Designing a minibinder against a PfkB carbohydrate kinase domain

A tryptophan is the most distinctive residue of this site, a broad aromatic side chain on a surface built largely from beta strands. It belongs to our target, a carbohydrate kinase PfkB domain-containing protein, of which the sequence here may be only a part.

Target sequence: MIANEGEIRDISDIDEPEQAACWLLARGPEWVVVTLGARGALLVRADQAVHLPALPAVAADTSGAGDVF

Starting binder, 80 residues: MKKLTFPLTPEFVAQFKEAVKESSSGEEGKKLLEELDKIIEALKSKDEEEKLEAAVAMAEVIIAFDLEEFLKRFPQYAKS

In silico complex, binder last:
């Protein structure tokens, strides 16, 4: 099961994504992936939480994009 | 709960790829290696949507493979 932070928070009524994923695991799925936007992804299953942080590009390569959706 | 952090860098993904090569064969292993190559290319992109998709894809590879097999070959990640 894959959800973003807002979705898993809405379902669980829990603000912290890792705790919300643990709550959801107790309800049936064998694993949960929470997408964290620019901070990457959090995989939770069994007795493991794996965080895959995607480091933002803070170098000069931001000049072309700006803050547009 | 055991908490692990794997920095999503081309180096990390390349090391994961080595574990897949050493412990998998046939069509399933080939598909994982192809997905890992796509992840490496996506991480070089400046497009945030591609990087988000790469993080999800990497999570799915970890689920489909065997995290314990990876940690046996690269134990430095077991205590990150």
């Amino acid at each position: 099961m894959i959800a973003n932070e807002g979705e898993i928070r809405d379902i669980s009524d829990i603000d912290e994504p890792e705790q919300a994923a643990c709550w959801l695991l107790a309800r049936g799925p064998e694993w949960v992936v929470v997408t964290l936007g620019a901070r990457g992804a959090l995989l939770v299953r069994a007795d493991q939480a794996v965080h895959l942080p995607a480091l933002p590009a803070v170098a000069a390569d931001t000049s072309g994009a700006g803050d547009v959706f | 709960m055991k908490k692990l952090t794997f920095p999503l860098t081309p180096e990390f993904v390349a090391q994961f790829k080595e574990a897949v090569k050493e412990s998998s064969s046939g069509e399933e292993g080939k598909k994982l290696l192809e997905e890992l190559d796509k992840i490496i290319e996506a991480l070089k992109s400046k497009d945030e949507e591609e990087k988000l998709e790469a993080a999800v894809a990497m999570a799915e590879v970890i689920i489909a493979f065997d995290l314990e097999e990876f940690l046996k070959r690269f134990p430095q990640y077991a205590k990150s």

All structures and binding effects here are computed, not measured.

At the start, the binder's first strand pairs through its backbone with target Asp47, Ala49 and His51. Its third helix lies across target Trp31, Val33, Leu43 and Leu52. Each design edits the baseline, the best binder so far, and its edits are carried forward only if predicted binding improves. Edited positions always belong to the binder.

Phenylalanine 6 to isoleucine and leucine 67 to methionine on the binder: predicted binding is about level with the baseline. Ile6 keeps the backbone hydrogen bond to target His51 but gives up the ring's contact with Val50 and Leu52. Met67 stays peripheral, while binder Thr5 gains contact with target His51, perhaps in compensation.

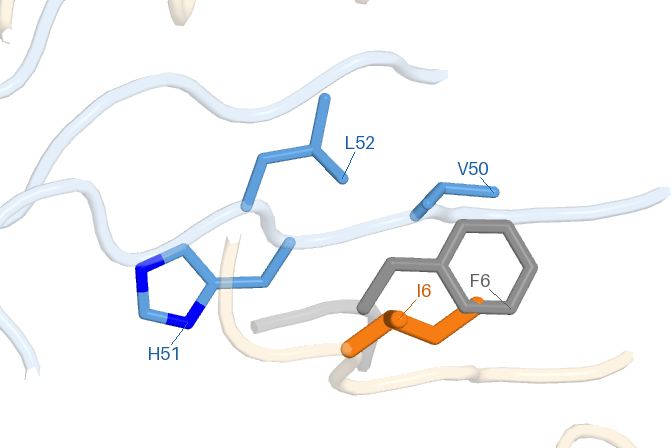
Phenylalanine 6 to isoleucine, with the old side chain gray, the new one orange, and target Val50, His51 and Leu52 blue. Only one of the repeated predictions is pictured each time, with dashes for its possible hydrogen bonds; a bond that most other predictions lack is treated as absent in the text.

With leucine 4 to isoleucine, lysine 46 to asparagine and glutamate 60 to valine introduced, predicted affinity holds steady. Ile4 preserves the strand pairing but no longer rests against target Val50. Position 46 remains off the interface, and Val60 only grazes target Ile2, as the glutamate does.

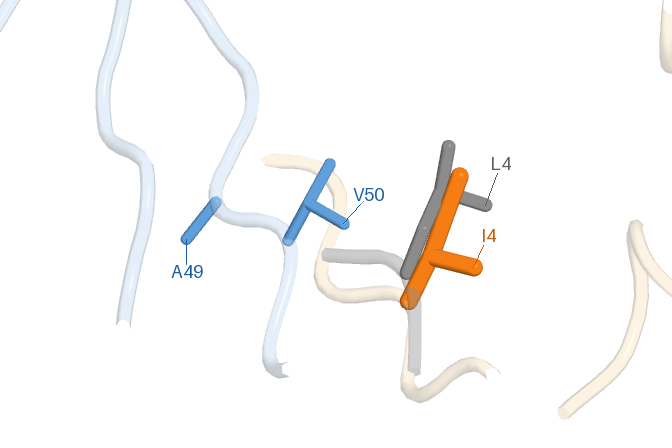
Leucine 4 to isoleucine beside target Ala49 and Val50.

What lysine 3 to glutamate, alanine 55 to phenylalanine and methionine 58 to isoleucine do to predicted binding is reduce it sharply. No reliable complex emerges, so we can only infer from the old contacts. Glu3 would replace a salt bridge to target Glu18 with repulsion, and Phe55 may not fit where alanine meets target Gly40.

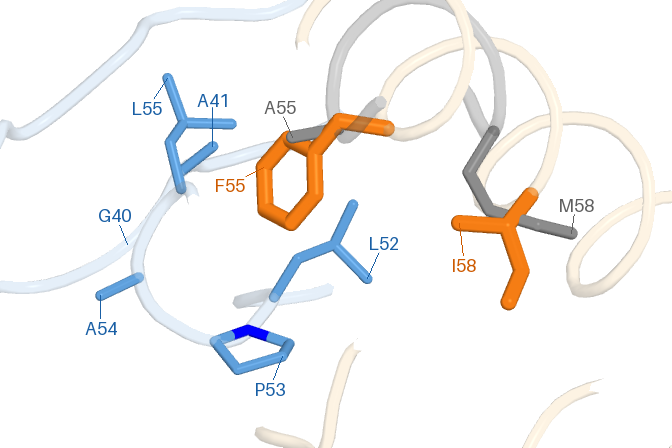
Alanine 55 to phenylalanine and methionine 58 to isoleucine, with target Gly40, Leu52 and Ala54.

Leucine 52 to glutamate on the binder: predicted binding is up on the baseline. The leucine simply leans on target Gly37. The glutamate keeps that contact and adds hydrogen bonds to target Thr35 and the Gly37 backbone. A hydroxyl and a backbone amide are natural partners for a carboxylate, which probably explains the gain. This design becomes the baseline.

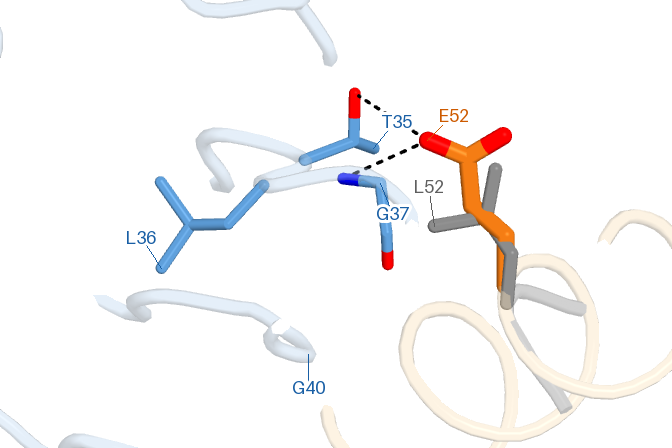
Leucine 52 to glutamate among target Thr35, Leu36, Gly37 and Gly40.

With methionine 1 to glutamine, lysine 3 to isoleucine and threonine 5 to glutamine introduced, modelled affinity falls steeply. Ile3 touches target Glu18 but cannot form the salt bridge, and both glutamines make only glancing contacts. The binder shifts, and its Lys2 loses the backbone bonds to target Asp47 and Ala49, suggesting a frayed strand.

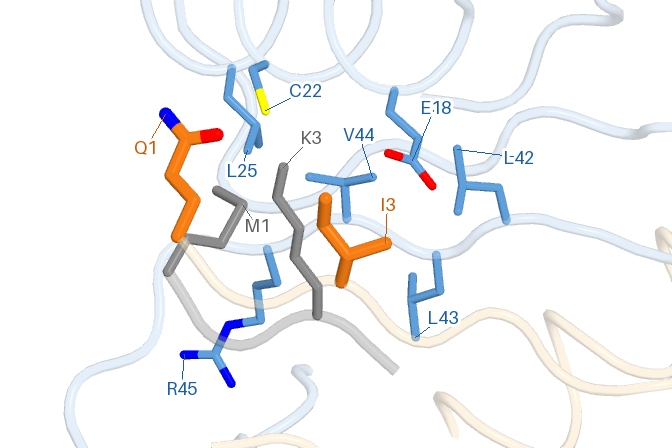
Methionine 1 to glutamine and lysine 3 to isoleucine near target Glu18, Cys22 and Val44, with the old binder laid onto the new pose.

What leucine 4 to phenylalanine and threonine 5 to serine do to predicted binding is essentially nothing. Phe4 reproduces leucine's backbone bonds and its contact with target Val50, while the smaller Ser5 only brushes target Pro53. With the pairing intact, these side chains seem to have some freedom.

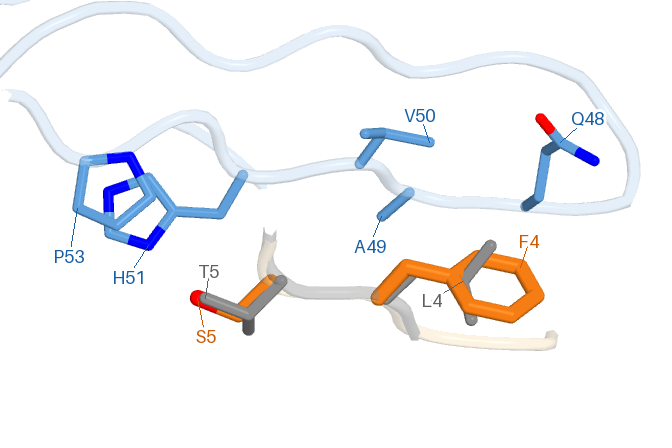
Leucine 4 to phenylalanine and threonine 5 to serine along target Ala49, Val50, His51 and Pro53.

Phenylalanine 12 to methionine and isoleucine 63 to leucine on the binder: predicted binding is far below the baseline. The binder cannot be placed with confidence. In the baseline, Ile63 sits against target Trp31 and Leu43, whereas Phe12 scarcely reaches the target and may support the binder's own fold. Either edit could be responsible.

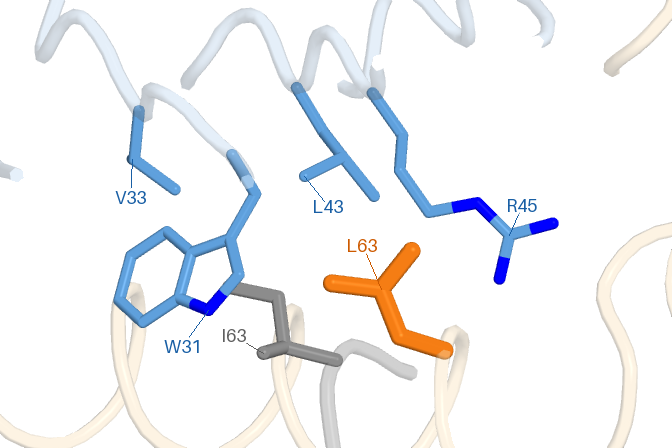
Isoleucine 63 to leucine by target Trp31, Val33, Leu43 and Arg45.

With methionine 1 to proline, lysine 3 to histidine and glutamate 60 to isoleucine introduced, predicted affinity rises. Pro1 retains only target Asp47 among methionine's partners, and His3 exchanges the salt bridge to target Glu18 for a hydrogen bond and close contact. Ile60 now reaches target Trp31, whose ring plausibly suits a hydrocarbon neighbour. We cannot divide the credit, and all three edits enter the baseline.

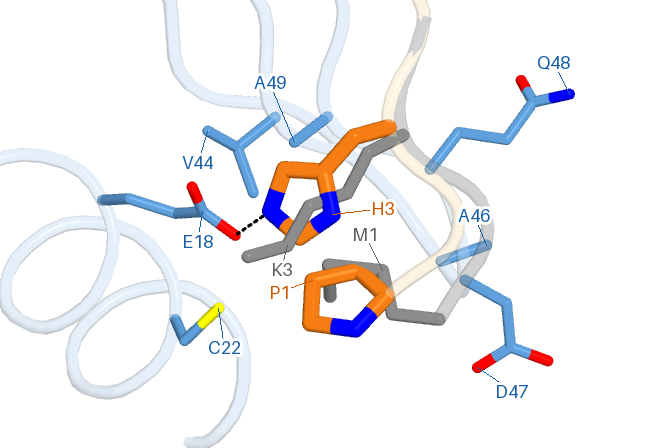
Methionine 1 to proline and lysine 3 to histidine near target Glu18, Cys22 and Asp47.

What leucine 4 to tyrosine, leucine 8 to tyrosine and lysine 51 to glutamine do to computed binding is weaken it greatly. Tyr4 keeps the old contacts, and Gln51 settles against target Leu55. Tyr8 meets target Leu52 but loses the backbone bond to Pro53, and binder Ala55 leaves target Gly40. The bulky ring at position 8 may be displacing the helix.

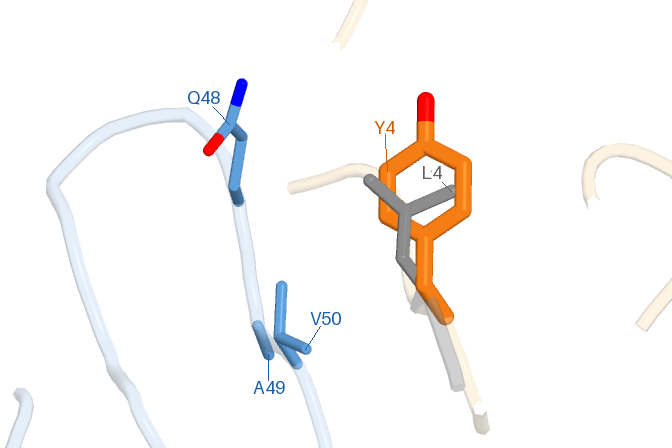
Leucine 4 to tyrosine beside target Gln48, Ala49 and Val50.

Phenylalanine 12 to leucine and leucine 67 to glutamate on the binder: predicted binding is sharply down. Both positions lose contacts that are faint to begin with. Further away, binder Phe6 leaves target Val50 and binder Leu8 loses its bond to target Pro53, although the helix gains some contacts. Such spreading effects hint at altered packing within the binder.

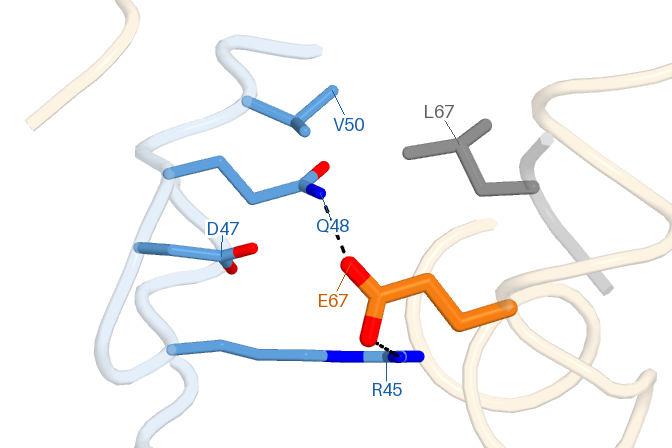
Leucine 67 to glutamate, with target Arg45, Asp47, Gln48 and Val50.

With lysine 2 to isoleucine and threonine 9 to isoleucine introduced, expected affinity drops a long way. No trustworthy arrangement of the complex is found. Lys2 bonds to the target through its backbone and Thr9 only skims target Leu55, so the old contacts do not explain the loss.

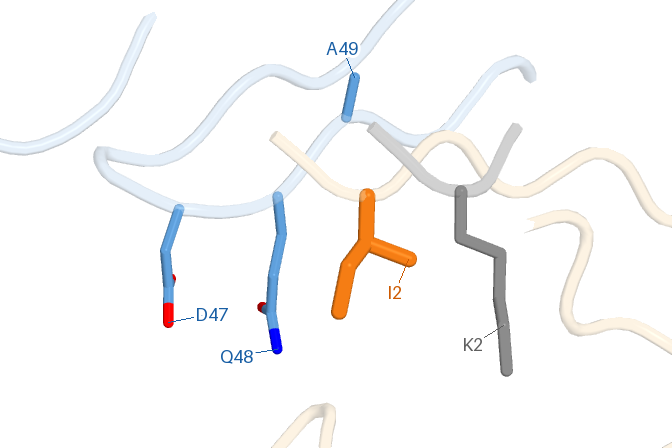
Lysine 2 to isoleucine next to target Asp47, Gln48 and Ala49.

What phenylalanine 6 to methionine and isoleucine 63 to leucine do to predicted binding is cut it severely. Leu63 still meets target Trp31 and Leu43, but Met6 loses target Val50, His51 and Leu52. The binder shifts and its Lys2 comes unpaired, so the visible damage lies along the strand, whichever edit causes it.

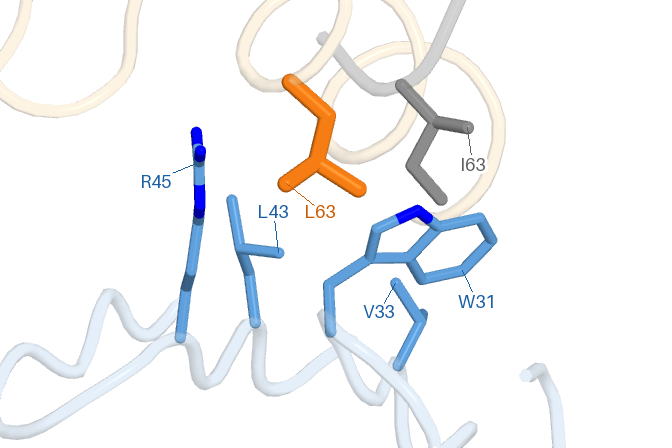
Isoleucine 63 to leucine, with target Trp31, Val33 and Leu43.

Lysine 51 to arginine on the binder: modelled binding is down against the baseline. The charge is unchanged, and a faint contact moves from target Ala57 to Leu55. However, neighbouring binder Glu52 loses its bond to the target Gly37 backbone, and binder Pro1 leaves target Asp47. The larger side chain may disturb how the binder sits.

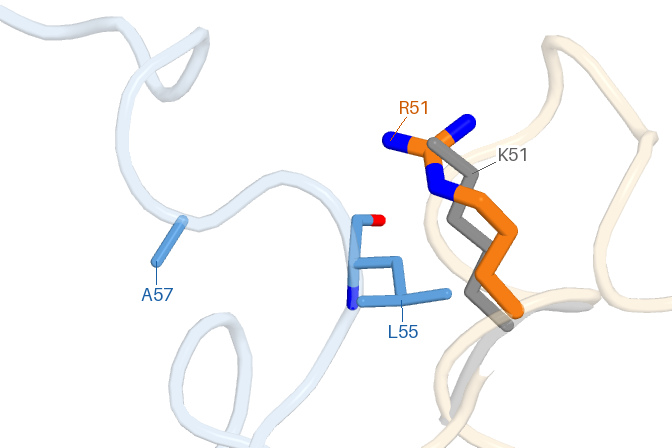
Lysine 51 to arginine near target Leu55 and Ala57.

With phenylalanine 6 to glutamine introduced, predicted affinity falls heavily. Gln6 loses both the contact with target Val50 and Leu52 and the backbone bond to His51. The binder shifts, and pairing at its Lys2 fails too. This lone edit suggests that a polar amide suits the nonpolar patch poorly, though the earlier isoleucine shows that a ring is not always required.

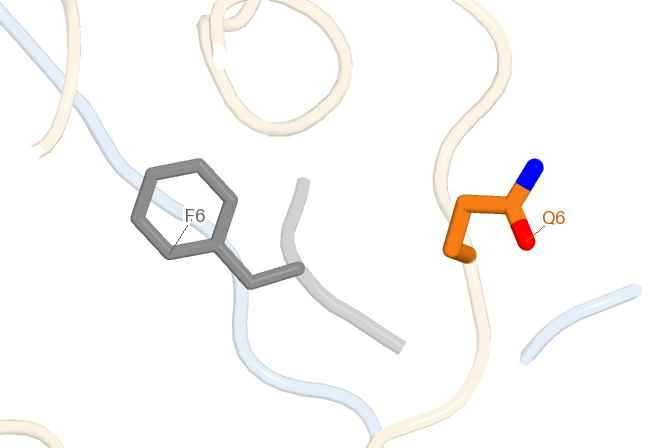
Phenylalanine 6 to glutamine, with the old binder laid onto the new pose and no target residue close enough to draw.

What threonine 9 to tyrosine and valine 56 to lysine do to predicted binding is lower it drastically. The complex is too uncertain to read. In the baseline, Thr9 lies near target Leu55 and Val56 near target Ile2 and Thr35. Larger side chains might crowd these spots, but that is conjecture.

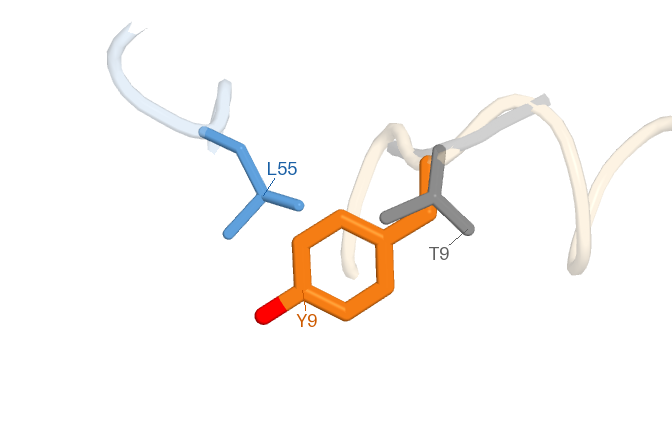
Threonine 9 to tyrosine near target Leu55, with the variant laid onto the earlier design's pose.

Lysine 2 to arginine and leucine 8 to methionine on the binder: predicted binding is far above the baseline. Arg2 keeps the strand pairing, while Met8 trades a backbone bond to target Pro53 for close contact with Leu52 and Pro53. Binder Glu48 and Lys51 now meet target Leu55, and binder Glu52 moves its hydrogen bond from the backbone of target Gly37 to that of Ala38. Flexible methionine may help the helix settle, but neither edit is tested alone. Both join the baseline.

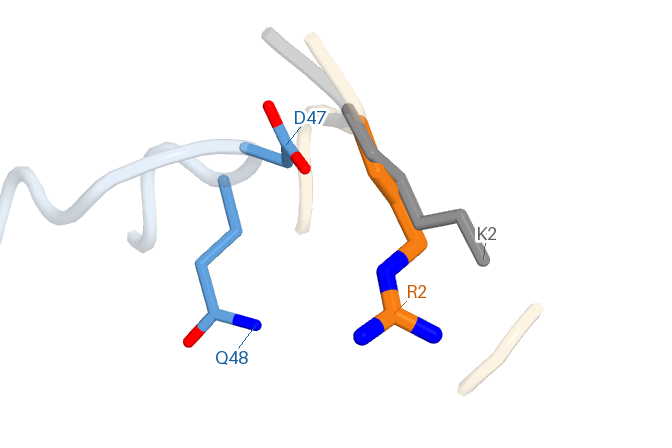
Lysine 2 to arginine beside target Asp47 and Gln48.

With arginine 2 to lysine, methionine 8 to leucine and isoleucine 60 to glutamate introduced, computed affinity falls steeply. Lys2 stays paired, but Leu8 only grazes target Leu52 and Pro53, and Glu60 loses target Trp31. Binder Ala55 also parts from target Leu52 and Ala54. These reversions fit the idea that nonpolar contact at positions 8 and 60 matters, without isolating either.

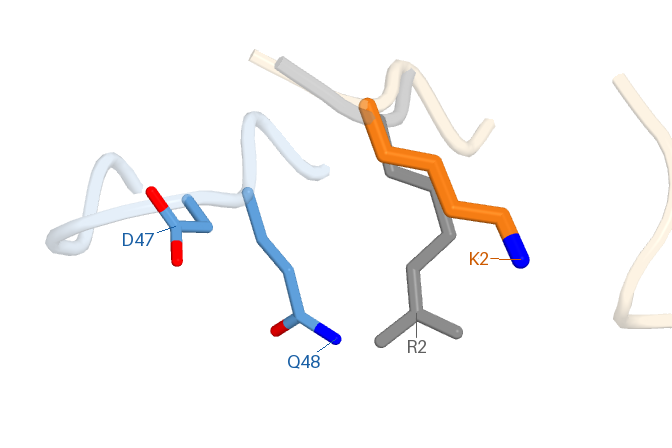
Arginine 2 to lysine beside target Asp47 and Gln48.

What phenylalanine 6 to methionine and glutamate 48 to serine do to predicted binding is reduce it greatly. Met6 holds on to target His51 and Leu52 this time, but misses Val50. The short Ser48 no longer reaches target Leu55. Strand and helix each lose contact, and both losses may contribute.

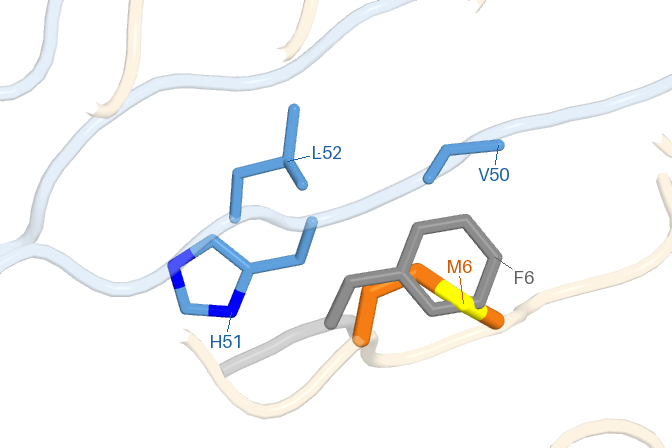
Phenylalanine 6 to methionine, with target Val50, His51 and Leu52.

Arginine 2 to tryptophan on the binder: predicted binding is down by a wide margin. No dependable placement remains. Arginine's bonds to target Asp47 and Ala49 use its backbone, so they do not explain this directly. A flexible, positive side chain may suit the neighbourhood of acidic Asp47 better than a rigid ring does.

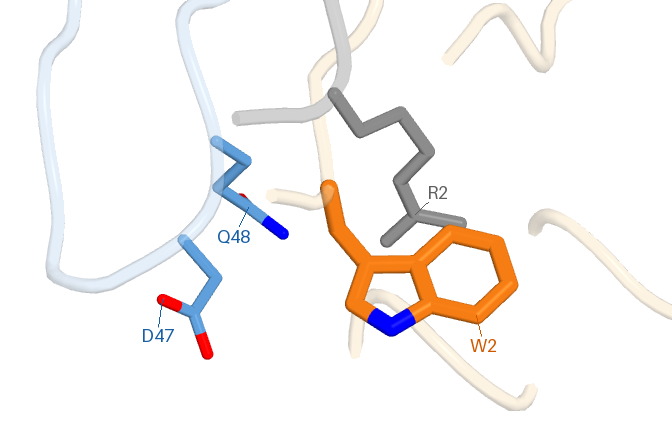
Arginine 2 to tryptophan near target Asp47 and Gln48, with the variant laid onto the earlier design's pose.

The best design overall is the one that adds Arg2 and Met8 to the earlier Pro1, His3, Glu52 and Ile60. Its predicted binding is far better than that of the starting binder, and its interface is modelled with confidence.

Final binder: PRHLTFPMTPEFVAQFKEAVKESSSGEEGKKLLEELDKIIEALKSKDEEEKEEAAVAMAIVIIAFDLEEFLKRFPQYAKS

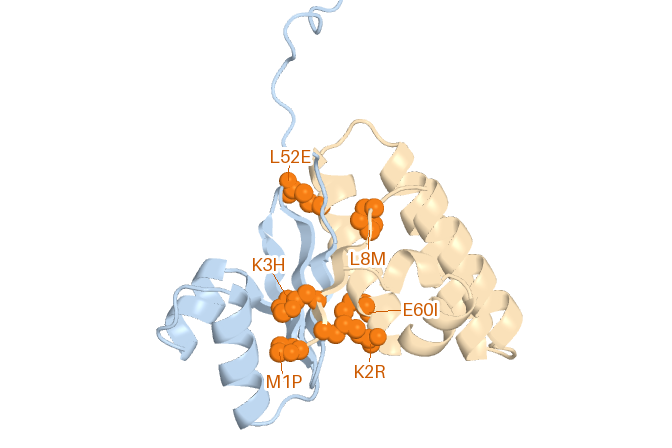
The whole final complex, with the target pale blue, the binder pale orange and the side chains that differ from the start as orange spheres.

The predictions favor a binder whose strand pairs with target Asp47, Ala49 and His51 through positions 2, 4 and 6. Position 2 does well with arginine or lysine, and position 4 accepts leucine, isoleucine or phenylalanine. Position 6 favors phenylalanine over the patch formed by target Val50 and Leu52. Isoleucine is tolerated there in an early design, whereas both designs with methionine, each carrying another edit, fare badly. The best design also offers histidine 3 as a hydrogen-bonding partner for target Glu18, and methionine 8 as nonpolar cover for target Leu52 and Pro53.

On the helix, the predictions favor glutamate at binder position 52, by the target's Thr35 to Ala38 turn, and long side chains at 48 and 51 that reach target Leu55. The best design keeps small alanines at 55 and 59 and covers target Trp31, Leu43 and Leu52 with nonpolar residues at 58, 60, 62 and 63. The clearest things to avoid are tryptophan at 2, glutamine at 6 and, less severely, arginine at 51. Changes to binder Phe12 or Ile63 also call for caution, although that evidence comes only from combined edits.